# Substitutions in a nanobody directed at TsaE

The target was the tRNA threonylcarbamoyladenosine biosynthesis protein TsaE from Bacteroidota: MPRQAYICHEESGLLSVAKNILNTCNSVRIFALYGDLGAGKTTLVKDFCKALGVAEPVSSPTFSLINEYAFPGGWVYHFDFYRIKREEEAYDIGVDEYFDSDHYSFIEWPERIPSLLPPEAAEIHLTVLPDDSRRIELIY

The starting binder was a 116-residue nanobody: EVQLVESGGGLVQAGGSLRLSCAASGSISSRNIMGWYRQAPGKQRVVVASITTSGNTYYSNSVKGRFTISRDNAKNTVYLQMNSLKPEDTAVYYCWLTQPRSPDYWGQGTQVTVSS

Modelled complex:
């Protein structure tokens, strides 16, 4: 599988990383974001939304499991599975309909839905480095 | 289920103007995106312009400055004002609507022909 890595020393650099990933993965719609709590997953999703032209505020979908954002090119579906206890909870909100829609999905905590994650999903791994910079690894 | 009805196409001389309309009816979400695609003979269908219910817009580079998209949310109707038309704008123009948890919907298309 193709791999690319980025080192980001400042939060302001994440928008450039988001744009580069979207350009590299121009046919990919589903992105699975891996990383520890506080690694910057939600911040990166906000920057993906900004790069795509979402004009409304973006926040984590705590209780609803999903937030839906419009931009002129389509929809962005932002999932956060941190709080689910069983994969069936994701199945019950119909994640397959979102994943099959040909609109963007950005999935936080995808390890909570291993059997529901499509094989065509690109993976983004965020790691906090010792100097507090971020390593972002794209696997697509 | 959503139905889209286009109107306003036709034949026009280069440099002229046309206004397309598309009315949506059926099970329409309060948040949606409407727009126009076009397909010239032998080519793929490509985006022309789109607009969200909040008024956020996109224009393809080939129409920027010449076309204006607008909408009436109360009527679920989108409009495309096409000015300074060129022969290369000749195509079938399709109304498009997308909303969450629903397939995309397409109109039947309206022909626009720009003669030189």
């Amino acid at each position: 599988m193709p791999r690319q890595a980025y080192i980001c020393h400042e939060e302001s650099g994440l928008l450039s990383v988001a744009k580069n990933i979207l350009n590299t993965c121009n046919s990919v719609r589903i992105f699975a974001l891996y990383g520890d709590l506080g690694a910057g997953k939600t911040t990166l999703v906000k920057d993906f939304c900004k790069a795509l032209g979402v004009a409304e505020p973006v926040s984590s979908p705590t209780f609803s499991l999903i937030n839906e954002y419009a931009f002129p090119g389509g929809w962005v579906y932002h999932f956060d599975f941190y709080r689910i206890k069983r994969e069936e909870e994701a199945y019950d909100i119909g994640v397959d309909e979102y994943f099959d829609s040909d609109h963007y999905s950005f999935i936080e905590w995808p390890e909570r839905i291993p059997s529901l994650l499509p094989p065509e999903a690109a993976e983004i791994h965020l790691t906090v480095l010792p100097d507090d910079s971020r390593r972002i690894e794209l696997i697509y | 289920e959503v139905q889209l009805v286009e109107s306003g196409g036709g034949l026009v001389q280069a440099g002229g103007s046309l206004r397309l309309s598309c009315a949506a009816s059926g099970s329409i979400s309060s948040r949606n995106i409407m727009g126009w695609y076009r397909q010239a003979p032998g080519k793929q269908r490509v985006v022309v312009a789109s607009i969200t219910t909040s008024g956020n817009t996109y224009y393809s580079n080939s129409v920027k400055g010449r076309f204006t998209i607008s909408r009436d949310n109360a009527k679920n109707t989108v409009y495309l004002q096409m000015n300074s038309l060129k022969p290369e704008d000749t195509a079938v123009y399709y109304c498009w609507l997308t909303q969450p948890r629903s397939p995309d919907y397409w109109g039947q298309g309206t022909q626009v022909t720009v003669s030189s």

The site centered on the target's F71–P72–G73–G74 loop and the flanking strand residues A70 and W75. Around them lay the acidic E56, E68 and E97, along with Y98 and H103. Both chains are numbered sequentially, without an antibody numbering scheme.

All structures and outcomes here are computed predictions, plausible but untested by experiment. Each step modified the best design so far, called the reference.

## N to P at position 32, R to S at position 101

In the binder, N32 of CDR1 only grazed target W75. R101 of CDR3 formed a salt bridge with target E97, packed against Y98, and hydrogen-bonded to Y98 and the I93 backbone. The variant was predicted to bind far more weakly. It could not be placed reliably on the target, so the effects of stiffening CDR1 and removing the arginine remained unresolved.

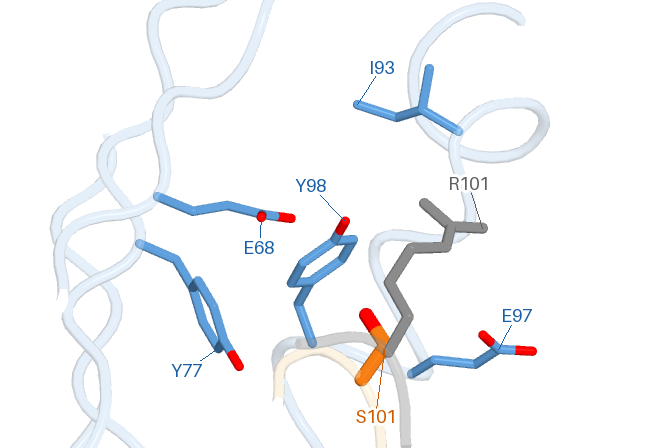
R to S at position 101 near target E68, E97 and Y98, with the old side chain gray, the new one orange and target residues blue. Dashes in these pictures mark polar contacts in a single prediction; the discussion ignores those that don't recur across predictions.

## N to D at position 32, R to K at position 101

This step made the peripheral N32 acidic and replaced the arginine paired with target E97 by another cation. Binding was predicted to be weaker. Lysine kept the salt bridge and the bond to target I93 but lost the hydrogen bond to Y98, while binder I33 lost contact with target P72. A single amine may have been a poor replacement for the branched guanidinium, although the aspartate could also have contributed.

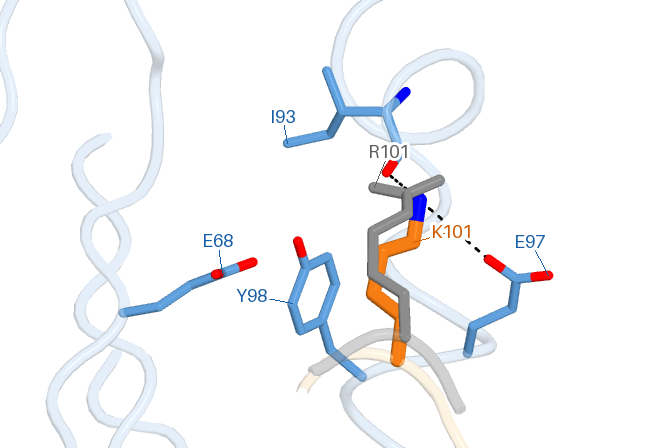
R to K at position 101, with target E68, I93, E97 and Y98.

## N to D at position 32, N to H at position 56

The same aspartate was paired with a substitution in CDR2, where N56 had hydrogen-bonded to the target's G53 backbone and rested on P72. This design was predicted to bind more weakly. Histidine traded both contacts for packing against target A55, and contacts with target F71 and H103 were lost elsewhere. A looser hold on the loop was a plausible cause, though not separable from the change at position 32.

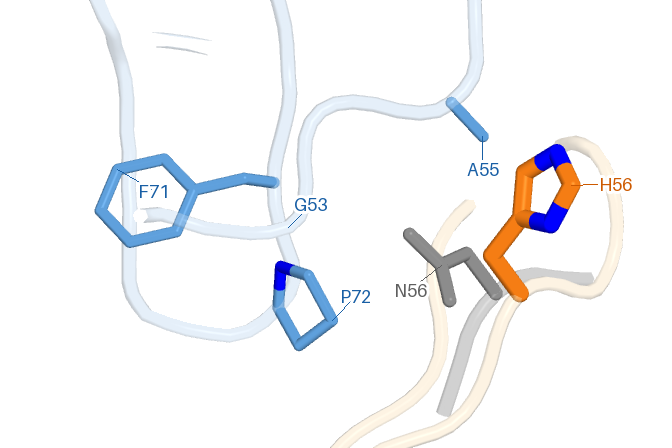
N to H at position 56, with target G53, A55, F71 and P72.

## I to Y at position 33, Y to W at position 58

Binder I33 lay against target A70, P72, G74 and W75, and binder Y58 against P72. With both enlarged, the nanobody was predicted to bind far more weakly, and no dependable complex emerged. The larger rings may have crowded the target loop.

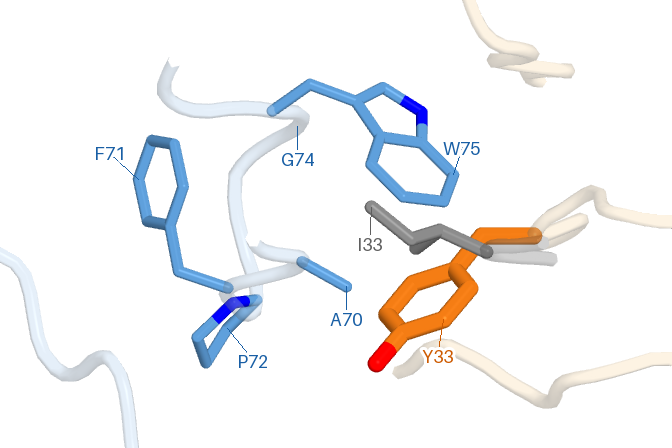
I to Y at position 33, with target A70, P72, G74 and W75.

## I to V at position 33, S to P at position 50

Here I33, spanning the target loop, was changed together with binder S50, which touched target P72 and hydrogen-bonded to its backbone. The variant was predicted to bind more tightly and became the reference. Both new residues packed against P72, but the hydrogen bond and isoleucine's other contacts were gone. The contacts alone did not explain the gain; compact nonpolar side chains perhaps seated the loop better.

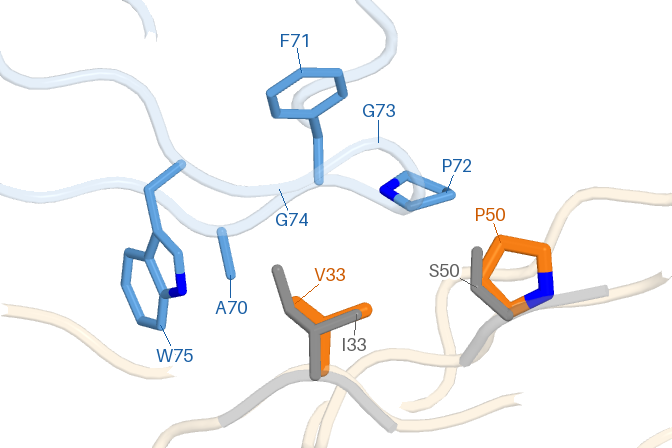
I to V at position 33 and S to P at position 50, with target residues A70 through W75.

## R to Y at position 31

Binder R31 formed a salt bridge with target E56, hydrogen-bonded to the E68 backbone and leaned on W75. Tyrosine alone was enough for a prediction of far weaker binding. No reliable arrangement was found, but a neutral ring cannot form the salt bridge, which suggested that the charge pair helped anchor CDR1.

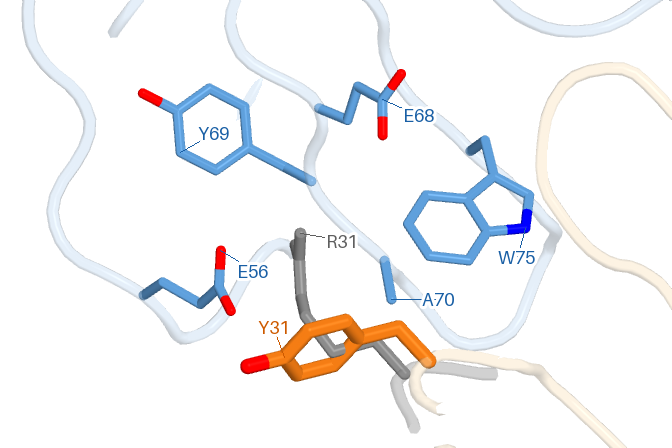
R to Y at position 31, with target E56, E68 and W75.

## T to S at position 98

Binder T98 packed against target W75 and H103, hydrogen-bonding to both, with a backbone bond in the case of W75. The serine variant was predicted to bind more tightly and was carried forward. It kept both bonds while giving up the packing. Binder V33 now reached target G74, and binder W96 reached G73 and G74, although the R31 bond to target E68 and the T52 contact with target A70 disappeared. Removing a methyl group probably let the nanobody settle closer to the two glycines.

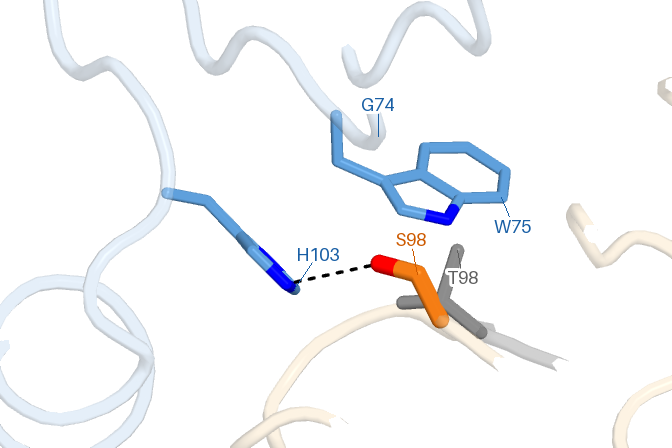
T to S at position 98, with target G74, W75 and H103.

## Q to L at position 99, S to T at position 102

Both CDR3 residues were marginal, Q99 brushing target W75, Y77 and H103, and S102 brushing target S101 and H103. Tighter binding was predicted, and both substitutions entered the reference. The new side chains stayed marginal, but binder P103 gained packing against target S101. The benefit may therefore have come indirectly, through the shape of CDR3.

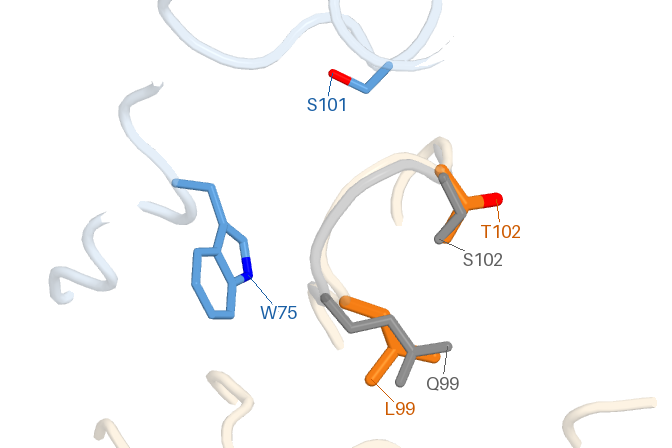
Q to L at position 99 and S to T at position 102, with target W75 and S101.

## N to I at position 56, P to Q at position 103

Binder N56 still engaged target G53 and P72, while P103 rested on target S101. Predicted binding was essentially unchanged, and the reference stood. Isoleucine lost the bond to G53 but packed against both A55 and P72. Glutamine kept the S101 contact and hydrogen-bonded to the backbone of target D100, so gains and losses may have cancelled.

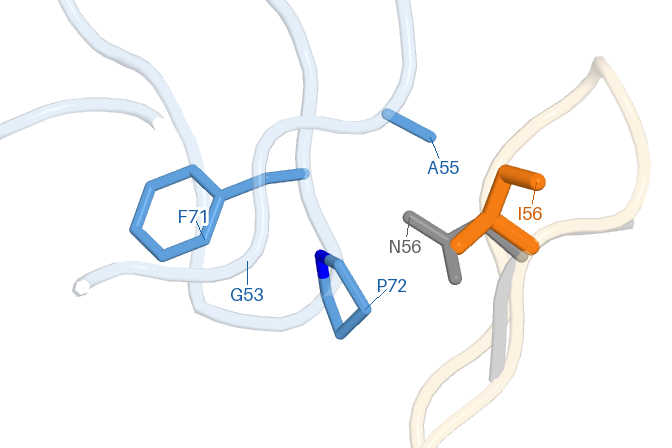
N to I at position 56, with target G53, A55, F71 and P72.

## V to L at position 33, P to S at position 50

By now binder V33 touched target F71, P72 and G74, and P50 also lay on P72. The substituted nanobody was predicted to bind far more weakly. Leucine packed against target G74 and W75, and serine recovered its bond to the P72 backbone, but neither packed against P72. Binder N56 lost its bond to target G53 and W96 its contact with G74, although binder S98 gained a bond to W75. Close packing around the loop apparently mattered more than the added hydrogen bonds.

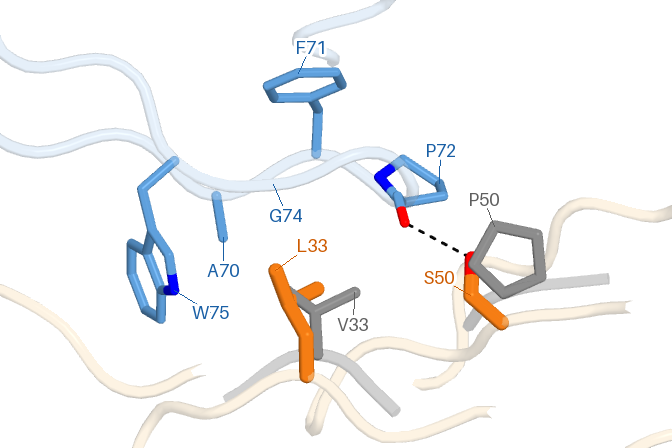
V to L at position 33 and P to S at position 50, with target F71, P72, G74 and W75.

## Y to M at position 58, P to D at position 100

Binder Y58 covered target P72, and P100 sat against target W75. The prediction was for much weaker binding. Both contacts survived, and the aspartate hydrogen-bonded to target Y77, but its carboxylate lay close to that of target E68. Binder D104 also lost a hydrogen bond to target H103. Charge repulsion was the likeliest cause, though the methionine was not tested alone.

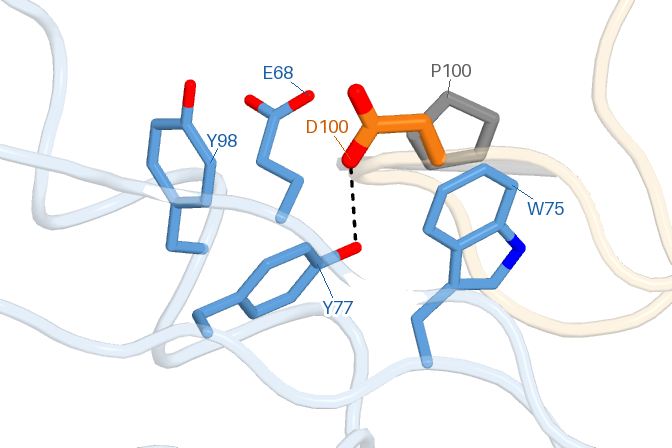
P to D at position 100, with target E68, W75, Y77 and Y98.

## L to A at position 99

Binder L99 made only glancing contact with target W75, Y77 and H103. With alanine there, the design was predicted to bind more weakly. The contacts were unchanged and offered no explanation; leucine may have supported the conformation of CDR3.

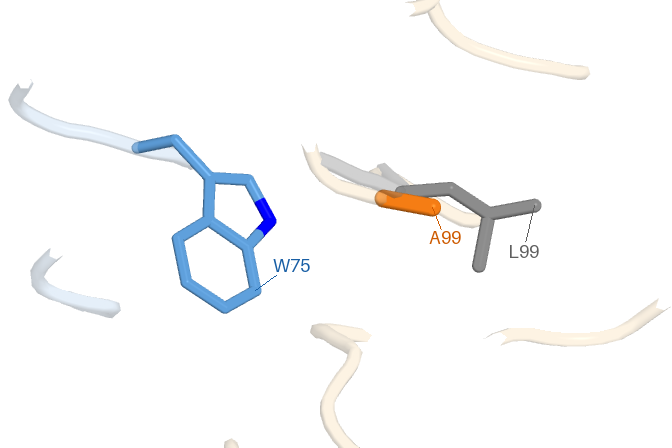
L to A at position 99, with target W75.

## L to I at position 99, R to S at position 101

L99 remained at the edge of the interface. Binder R101 had changed partners since the start: it still lay on target Y98, but now formed a salt bridge with E68 and a backbone hydrogen bond with Y77. The double variant was predicted to bind more weakly. Isoleucine stayed peripheral, serine kept the Y77 and Y98 contacts, and binder P100 gained packing against target E68. The missing salt bridge probably contributed, as might the branching of isoleucine.

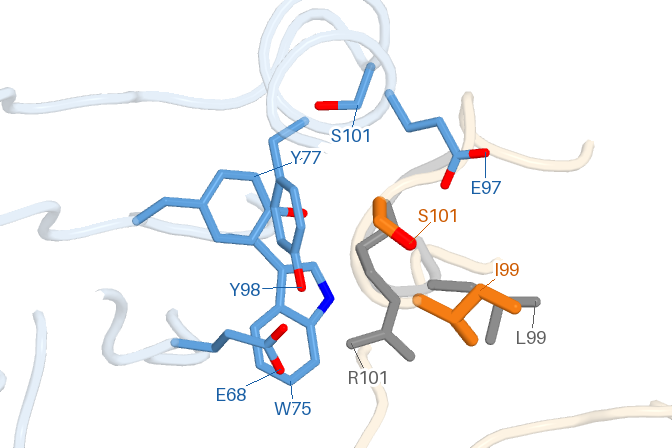
L to I at position 99 and R to S at position 101, with target E68, W75, Y77 and Y98.

## N to K at position 56

Binder N56, with its bond to target G53 and its packing against P72, was now replaced alone. Far weaker binding was predicted. Lysine merely skimmed target A55 and P72. Since the tolerated isoleucine variant also lacked the G53 bond, lost packing against P72, as with histidine, or the added charge seemed the better explanation.

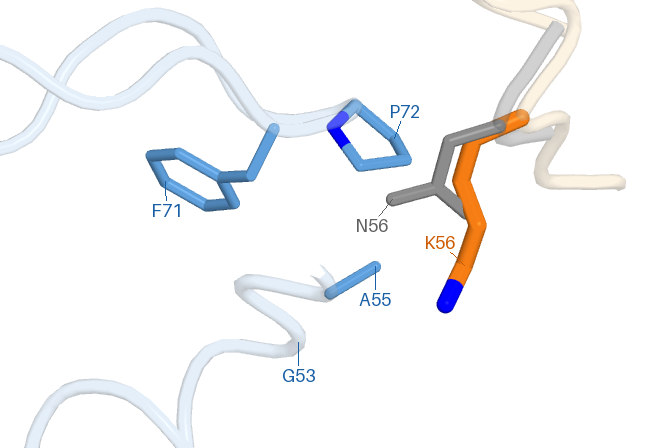
N to K at position 56, with target G53, A55, F71 and P72.

## S to W at position 98, T to L at position 102

Binder S98 hydrogen-bonded to target W75 and H103, whereas T102 hardly met target S101 and H103. This variant was predicted to bind far more weakly and had no trustworthy placement. An indole probably could not fit where serine had outperformed even threonine, although the leucine's share was unknown.

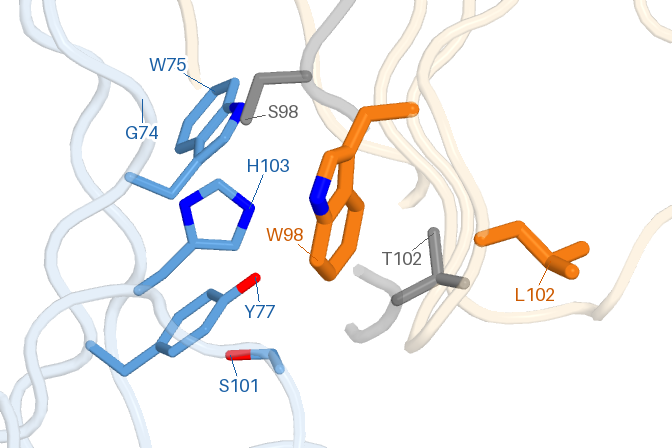
S to W at position 98 and T to L at position 102, with target W75, S101 and H103.

## The resulting design and what the target favored

The best design was: EVQLVESGGGLVQAGGSLRLSCAASGSISSRNVMGWYRQAPGKQRVVVAPITTSGNTYYSNSVKGRFTISRDNAKNTVYLQMNSLKPEDTAVYYCWLSLPRTPDYWGQGTQVTVSS

It carried V33, P50, S98, L99 and T102, had a confidently modelled interface, and was predicted to bind far more tightly than the starting nanobody.

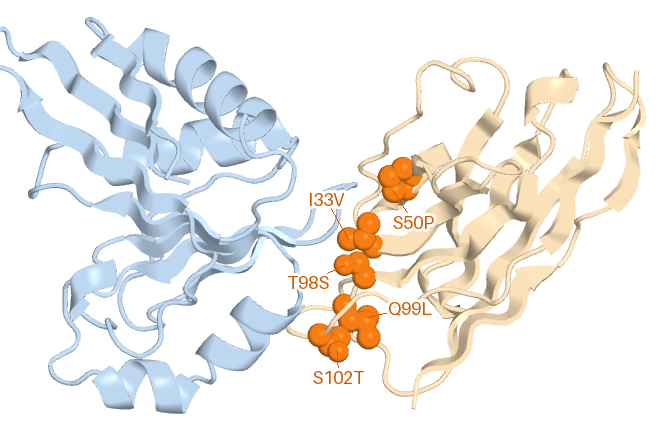
The final complex, with the target pale blue, the binder pale orange and side chains that differ from the start as orange spheres.

The predictions favored a snug cradle for target P72, built from binder V33, P50, T52, N56 and Y58, with W96 against the adjoining glycines. They favored arginines at binder positions 31 and 101, facing target carboxylates, and a small hydrogen-bonding residue at 98. Elsewhere in CDR3, P100 packed against target W75, P103 against target S101, and D104 bonded to target H103, while leucine was preferred at 99 despite scant contact. They disfavored designs with bulky residues at binder positions 33 or 98, an acid at 100 beside target E68, or a residue at 56 that gave up packing against target P72.